Side-chain replacements in a minibinder against a thioesterase domain-containing protein

The target was a thioesterase domain-containing protein from Pseudomonadota, or possibly a single domain of it.

Target sequence: MSPTVLPFRLNAAARAGHLRQFNQRAEIAWFGFAGRFEDPGEALITFARMPQGALGGGGTQAVNGGVIAAGFDAAFVLAGLGHYDPEVVVTLELSVKFLSLAATDRPLAFRAHVARSARHFAFVEGTLQTLDGSGSPFALASGMVAPGR

Starting sequence of the 92-residue binder: STPLEKEDKAILESVLDKGAEVFDDALDIAQANPDLKIIILTFDFDGKHFKVTVTHISTDKELGYQTRHVILSYKGRTLLEINVRVWLDENQ

Predicted complex (target, then binder):
């Protein structure tokens, strides 16, 4: 658990440009994700639309574990886009701990931040819980991202 | 990657700040020296001796980058490993 969220290294205008391009990516639309930045250094991914395939098989109402991993991947990339000049950030490592079923009866949010920023890569951490932050996280994640070209 | 044992996870968490600096230094060396196949840096932190190894995996001459494997290890055990693209074009 990081005691402090690192502020974004990019200014608001640069982050806004990155965010616009991020939200136009085909895979973000495919999952029904929407991203935004929250000061001082948090990336937020929500479901703007809950795709039919995002839920668990067999009739459960919980979010599929693979979709959870995709949400953390999106959140980590977005967090990195707040810290690096290139318009592309890639995930180098993603580790997810699934703590409980992520029910969809309330809005959900993936929240991620850069815990340590270096020149060639960053360490990122994230949680999945209700958008309003009530209750315990459904999943925790950690990883690394790097700027692309 | 394989989950770390609890002891090794704690060691990694304690060394992250220093380890990130050494990763950056090793990758800077790799970027400046694309012909070096292996780069090894060692450092001490909190009474422990660590090693960072950067190994050349491939070079994409058309796109202008190398893929490098980077490992942080302690007592021969891998604490952290990643593959990173090291861009060879100063104007990227």
């Amino acid at each position: 658990m990081s005691p402090t969220v690192l502020p974004f290294r990019l200014n608001a205008a640069a982050r806004a440009g990155h965010l616009r391009q991020f939200n136009q990516r085909a895979e973000i639309a495919w999952f029904g994700f929407a991203g935004r930045f929250e000061d001082p250094g948090e990336a937020l991914i929500t479901f703007a639309r809950m795709p039919q395939g995002a839920l668990g098989g067999g009739g459960t109402q919980a979010v599929n574990g693979g979709v959870i991993a995709a949400g953390f991947d999106a959140a980590f990339v977005l967090a990195g886009l707040g810290h690096y000049d290139p318009e592309v950030v890639v995930t180098l490592e993603l580790s997810v701990k699934f703590l409980s079923l992520a029910a969809t009866d309330r809005p959900l949010a993936f929240r991620a931040h850069v815990a340590r920023s270096a020149r060639h890569f960053a360490f990122v951490e994230g949680t999945l819980q209700t958008l309003d932050g009530s209750g315990s996280p459904f999943a925790l994640a950690s990883g690394m991202v790097a700027p692309g070209r | 990657s394989t989950p770390l044992e609890k002891e090794d996870k704690a060691i990694l968490e304690s060394v992250l700040d220093k380890g990130a600096e050494v990763f950056d230094d090793a990758l800077d060396i790799a970027q400046a020296n694309p012909d070096l196949k292996i780069i090894i840096l060692t450092f001490d932190f909190d009474g422990k001796h660590f090693k960072v190894t950067v190994t050349h995996i491939s070079t994409d001459k058309e796109l202008g980058y190398q893929t490098r494997h980077v490992i942080l290890s302690y007592k021969g055990r891998t604490l952290l490993e990643i593959n990173v693209r090291v861009w060879l074009d100063e104007n990227q």

All structures and effects on binding were computed, not measured, and may be mistaken.

1. The first trial introduced F23I/R85I into the starting binder. F23, in helix 1, lay against target F121, while R85, in strand 4, had no consistent partner on the target. The pair was predicted to stabilize the complex, and this variant became the current lead. I23 still met F121, I85 grazed target V90 and L92, and binder W87 gained a hydrogen bond to the backbone of target P147. Isoleucine may suit the nonpolar V90 and L92 better than a charged arginine, but the contributions of the two replacements could not be separated.

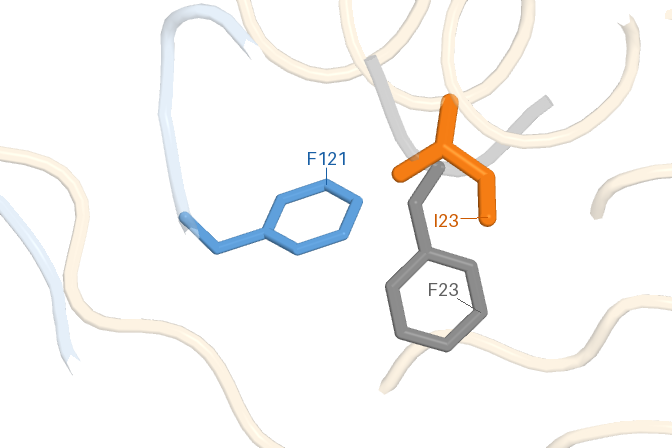
F23I beside target F121, with the old side chain in gray, the new one in orange and the target residue in blue. Dashes in these pictures mark polar contacts in a single prediction; the text goes by what most predictions agree on, which may be fewer bonds.

2. L16M altered a helix 1 leucine that rested on target R116 and F123 in the current lead. The modelled interface improved, and the replacement was carried forward. M16 touched the same residues, and a backbone hydrogen bond appeared between binder E13 and target R116. The longer, unbranched methionine may have allowed the helix to settle more comfortably against this surface.

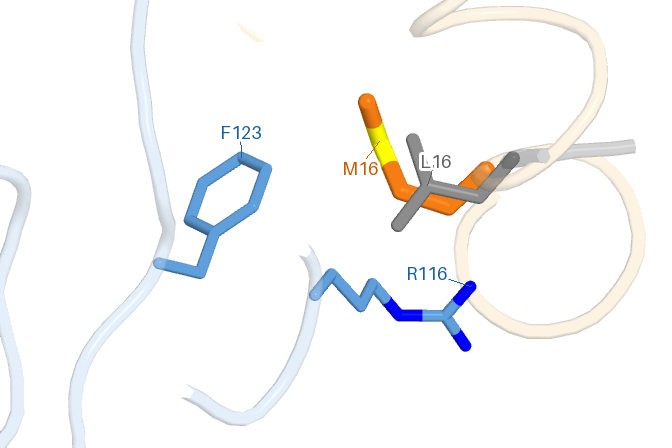
L16M with target R116 and F123.

3. D17E/A20R changed two residues of helix 1: D17, which formed a salt bridge with target R116, and A20, which sat against target F121. The variant scored below the current lead and was set aside. The binder adopted a different pose, in which E17 had no lasting contact and R20 touched target Q52 and hydrogen-bonded to the backbone of target M50. A long, positive side chain may have been hard to accommodate near F121 and R116, although D17E could also have contributed.

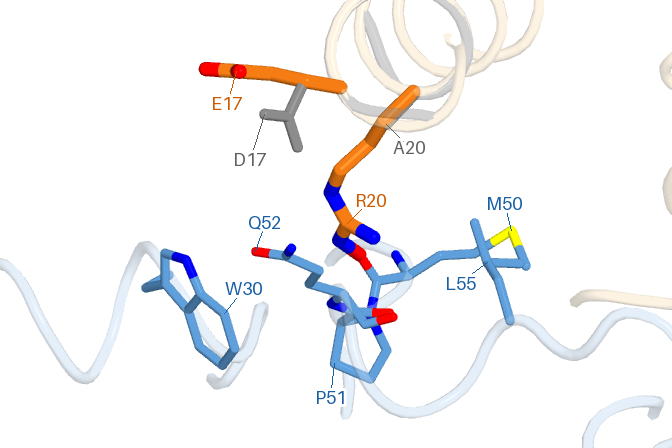
A20R and D17E, with the old binder superimposed on the new pose and target W30, M50, P51, Q52 and L55 drawn.

4. In L27K/L80M, the helix 1 residue L27 had contacted target H120 and F121, and the strand 4 residue L80 had contacted target F123. The combination was predicted to destabilize the complex severely and was not kept. The binder could not be placed reliably, so no new contacts could be assigned. Putting a charge where leucine had covered aromatic rings is a plausible cause, but an effect of M80 could not be excluded.

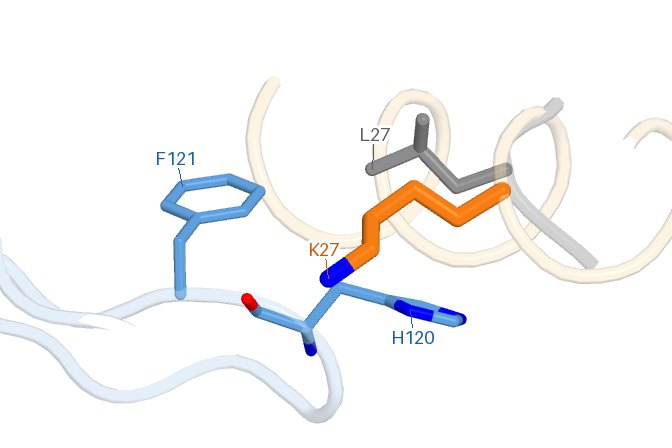
L27K near target H120 and F121, with the variant superimposed on the earlier design's pose.

5. A20L enlarged the helix 1 alanine whose methyl group faced target F121. The modelled interface improved greatly, making this variant the current lead. L20 reached both R116 and F121 of the target, while in strand 4 binder I82 gained contact with target F123 and binder V84 with F121. Binder E13 lost its backbone hydrogen bond with R116, and binder M16 no longer met F123. Leucine probably filled space that alanine had left empty, and the closer nonpolar fit appeared to outweigh those losses.

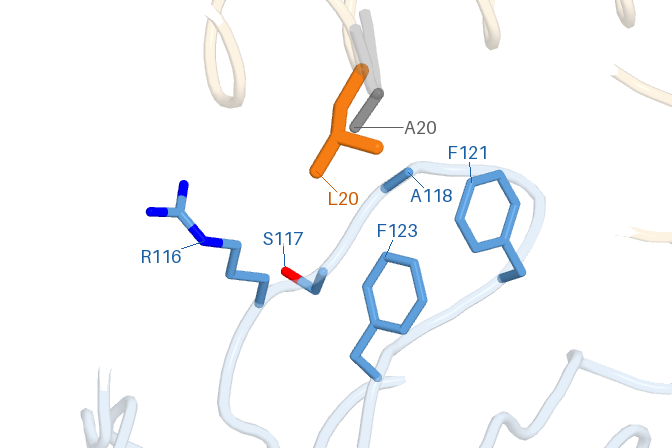
A20L among target R116, S117, A118, F121 and F123.

6. D25E/D28Q replaced two helix 1 aspartates. Each formed a salt bridge with target R119, and D28 also hydrogen-bonded to target H120. This variant scored far below the current lead and was dropped. E25 made no persistent contact, and Q28 only brushed R119 and H120. Nearby, binder D24 gained a hydrogen bond to H120 but lost its close packing there and its salt bridge with R119. The short acidic side chains seemed to act as a network, which the added length, the lost charge or both had disturbed.

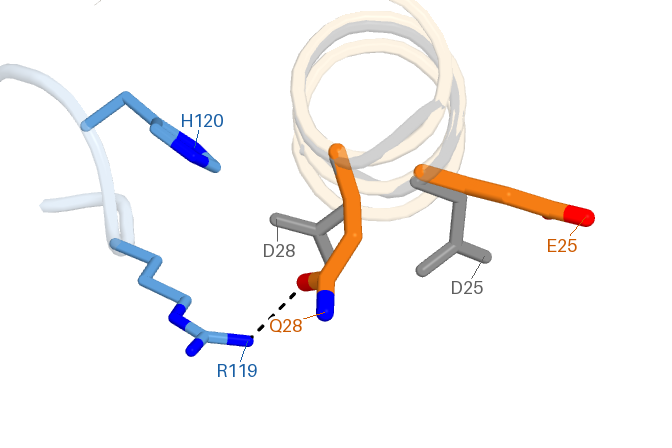
D28Q and D25E with target R119 and H120.

7. L63E placed an acid in a binder loop, where leucine had made only glancing contact with target R149. The replacement was predicted to be harmless but offered no advantage, so the current lead was retained. E63 was linked to R149 by a backbone hydrogen bond. No salt bridge formed, which may explain why the complementary charge brought no benefit.

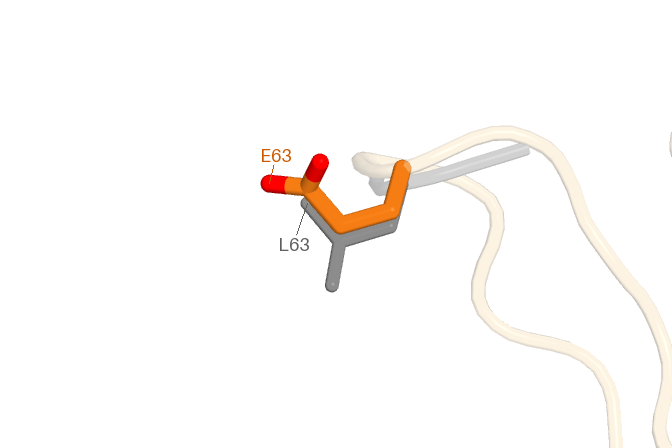
L63E, with no target residue near enough to be drawn.

8. L88W changed a loop residue just beyond strand 4 that shared a backbone hydrogen bond with target R149. The modelled interface deteriorated, and leucine was kept. W88 had no steady contact with the target, and the hydrogen bond was gone. The bulky indole may have shifted the loop, since a side chain can influence a backbone interaction without taking part in it.

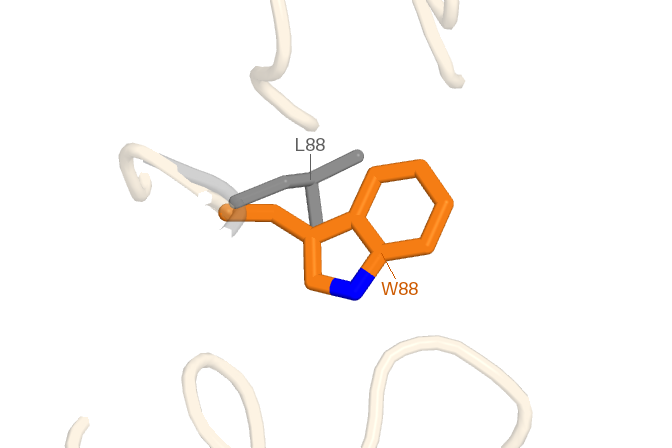
L88W, with no target residue within drawing distance.

9. L20A/L27N exchanged two helix 1 leucines, of which L20 lay against target R116 and F121 and L27 against target H120 and F121. The pair was predicted to be very harmful and was not carried forward. A20 scarcely reached target A118 and F121, and N27 touched only H120. Binder M16 regained target F123, but binder I82 and V84 lost F121, and V84 also lost target L92. Reversing the replacement of trial 5 probably accounted for much of the decline, leaving the cost of the polar N27 uncertain.

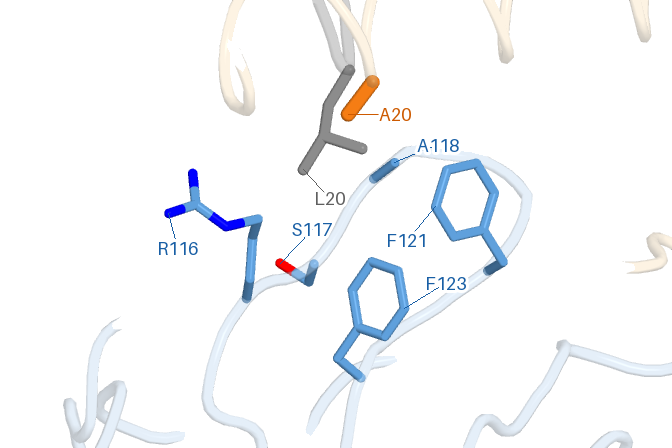
L20A among target R116, S117, A118, F121 and F123.

10. D17L/L27V, also in helix 1, replaced the aspartate paired with target R116 and the leucine spanning target H120 and F121. The variant scored below the current lead, which stayed in place. L17 found no regular partner, V27 reached H120 but not F121, and binder V84 lost contact with target L92. Either the missing salt bridge or the shorter reach of valine could have been responsible.

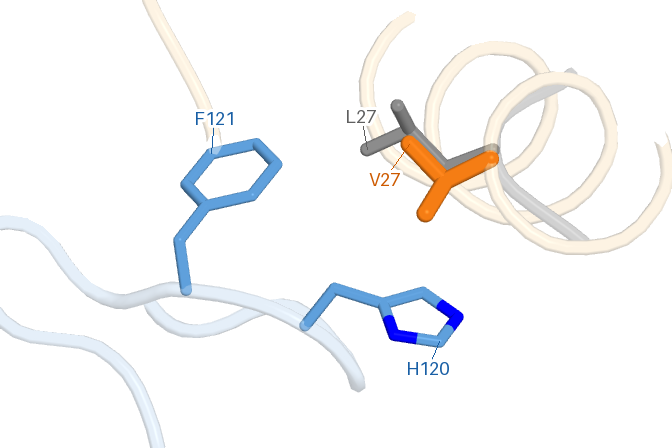
L27V with target H120 and F121.

11. L63F put an aromatic ring in place of the loop leucine that skimmed target R149. It scored about level with the current lead and was not adopted. Like the glutamate of trial 7, F63 shared a backbone hydrogen bond with R149. Similar results from such different residues suggested that this side chain contributed little to the interface.

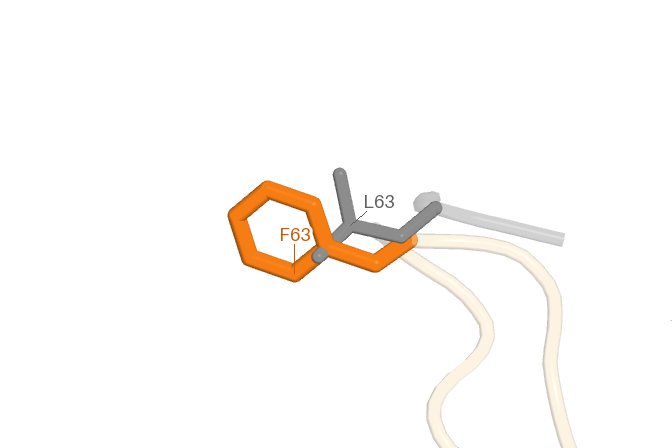
L63F, with no target residue close enough to be shown.

12. I82S introduced a small polar residue into strand 4, where isoleucine nestled against target F121, F123 and M144. The replacement was predicted to destabilize the complex and was rejected. S82 remained in contact with M144 and formed a hydrogen bond to target E93, but it met neither phenylalanine. The new bond, which would have to compete with water, apparently did not repay the lost hydrophobic contact.

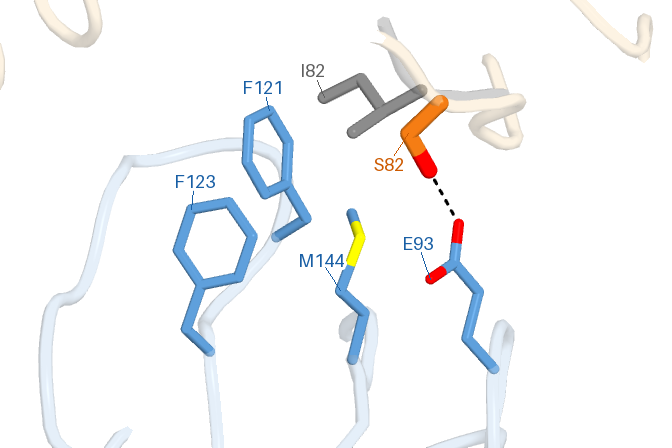
I82S with target E93, F121, F123 and M144.

13. D24S/V84I combined replacements in helix 1 and strand 4. D24 had fitted against target A118, R119 and H120, hydrogen-bonding to the backbone of the latter two and forming a salt bridge with R119. V84 had touched target L92 and F121. The modelled interface deteriorated, and neither replacement was kept. S24 retained only a contact with R119, without the polar bonds, whereas I84 had the same partners as valine. This pattern pointed toward the loss of aspartate, although V84I was not tested alone.

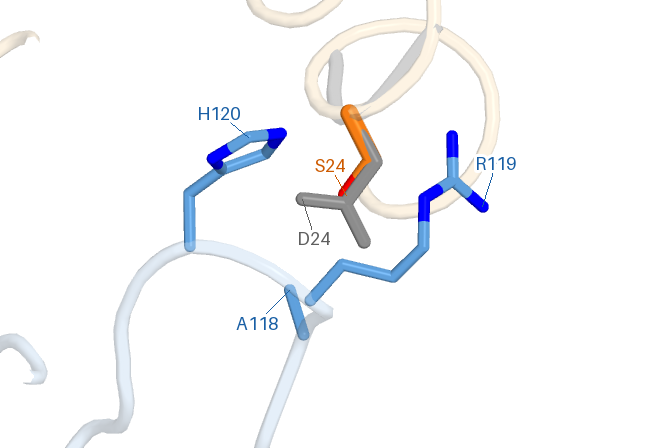
D24S beside target A118, R119 and H120.

14. L20Y substituted tyrosine for the helix 1 leucine that contacted target R116 and F121. The variant scored far below the current lead and was discarded. Y20 kept both partners and added target F123, so the contacts alone did not explain the result. Taken with the alanine variants, it suggested a site of limited size that leucine filled well, and where a rigid ring or a partly buried hydroxyl was costly.

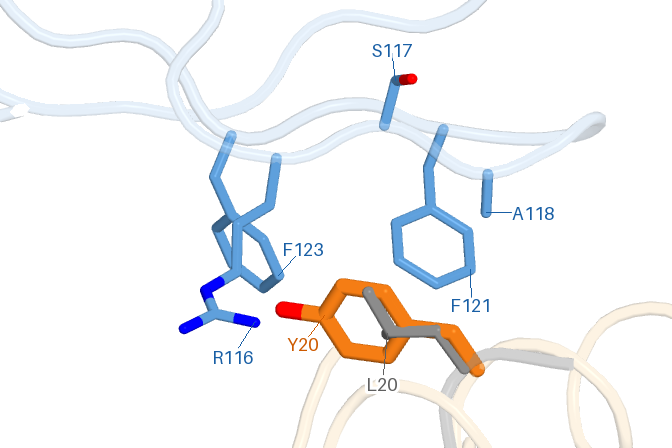
L20Y among target R116, S117, A118, F121 and F123.

15. E13R/L63I reversed the charge of a helix 1 glutamate that hydrogen-bonded to the backbone of target M1, and changed the loop leucine lightly touching target R149. The modelled interface was neither better nor worse to any clear degree, and the current lead stood. R13 leaned against M1, and I63 shared a backbone hydrogen bond with R149. Both positions appeared tolerant, although opposing effects could have cancelled.

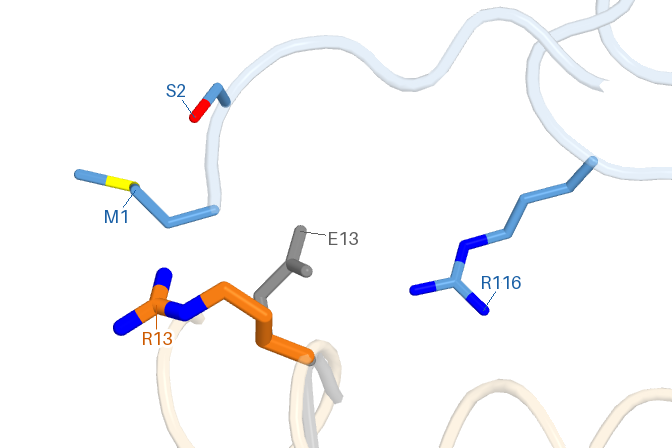
E13R with target M1, S2 and R116.

16. I82W placed a large aromatic residue at the strand 4 position that met target F121, F123 and M144. It was predicted to be strongly harmful, and isoleucine was retained. W82 touched F121 and M144 but not F123. Binder L20 picked up contact with F123, while binder V84 lost F121. The indole probably crowded its neighbors, and together with trial 12 this implied a preference for a nonpolar side chain of intermediate size.

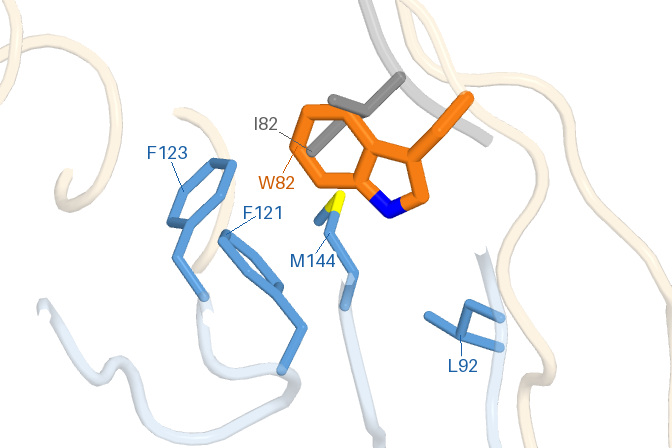
I82W with target L92, F121, F123 and M144.

17. D24Q changed only the helix 1 aspartate that engaged the target loop from A118 to H120 through close contact, hydrogen bonds to its backbone and a salt bridge. The replacement was predicted to destabilize the complex markedly and was not kept. Q24 still touched A118 and R119 and bonded to the H120 backbone, but lacked the salt bridge and backbone hydrogen bond to R119. Binder D25 also lost its salt bridge with R119, binder V84 lost target L92, and binder M16 gained target F123. A longer, neutral amide seemed unable to stand in for the compact carboxylate.

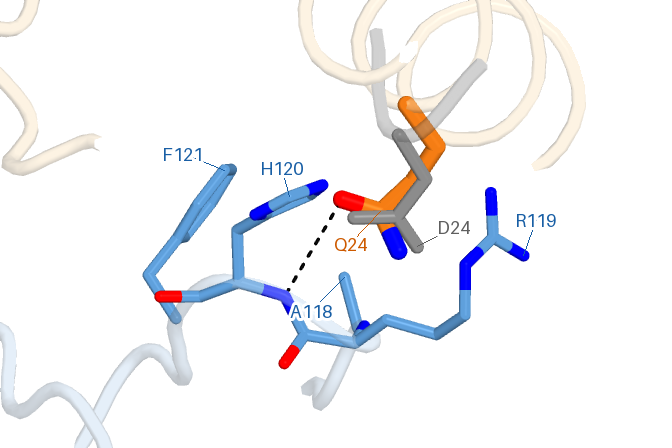
D24Q with target A118, R119, H120 and F121.

The best design overall was that of trial 5, which carried L16M/A20L/F23I/R85I and scored far above the starting binder. Its interface was predicted with confidence.

Final sequence: STPLEKEDKAILESVMDKGLEVIDDALDIAQANPDLKIIILTFDFDGKHFKVTVTHISTDKELGYQTRHVILSYKGRTLLEINVIVWLDENQ

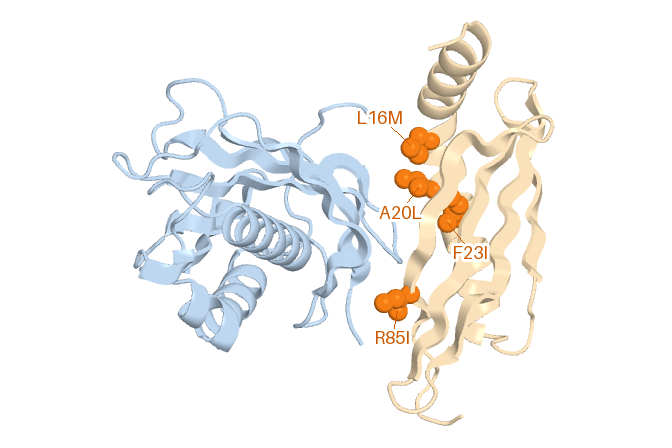
The final complex, with the target in pale blue, the binder in pale orange and the side chains that differ from the start as orange spheres.

The predictions favored a binder that covered target F121, F123 and the neighboring L92 and M144 with medium-sized aliphatic side chains from helix 1 and strand 4. The evidence was clearest for leucine at binder position 20 and isoleucine at 82, where both smaller and larger residues scored lower. Methionine was preferred to leucine at 16, beside target R116. Binder I23 and I85 were supported only as a pair, and L27, L80 and V84 only by trials that changed two residues at once.

Next to this patch, the models favored short acidic side chains facing the target loop that bears R119 and H120, most clearly binder D24, with joint support for D25 and D28. Binder D17 paired with target R116, although its effect was never isolated. The changes to avoid, by these predictions, were bulky aromatics at binder positions 20, 82 and 88, disruption of the aspartate cluster, and probably charged or polar residues facing target F121. Binder position 63, and possibly 13, accepted different side chains without predicted gain or loss.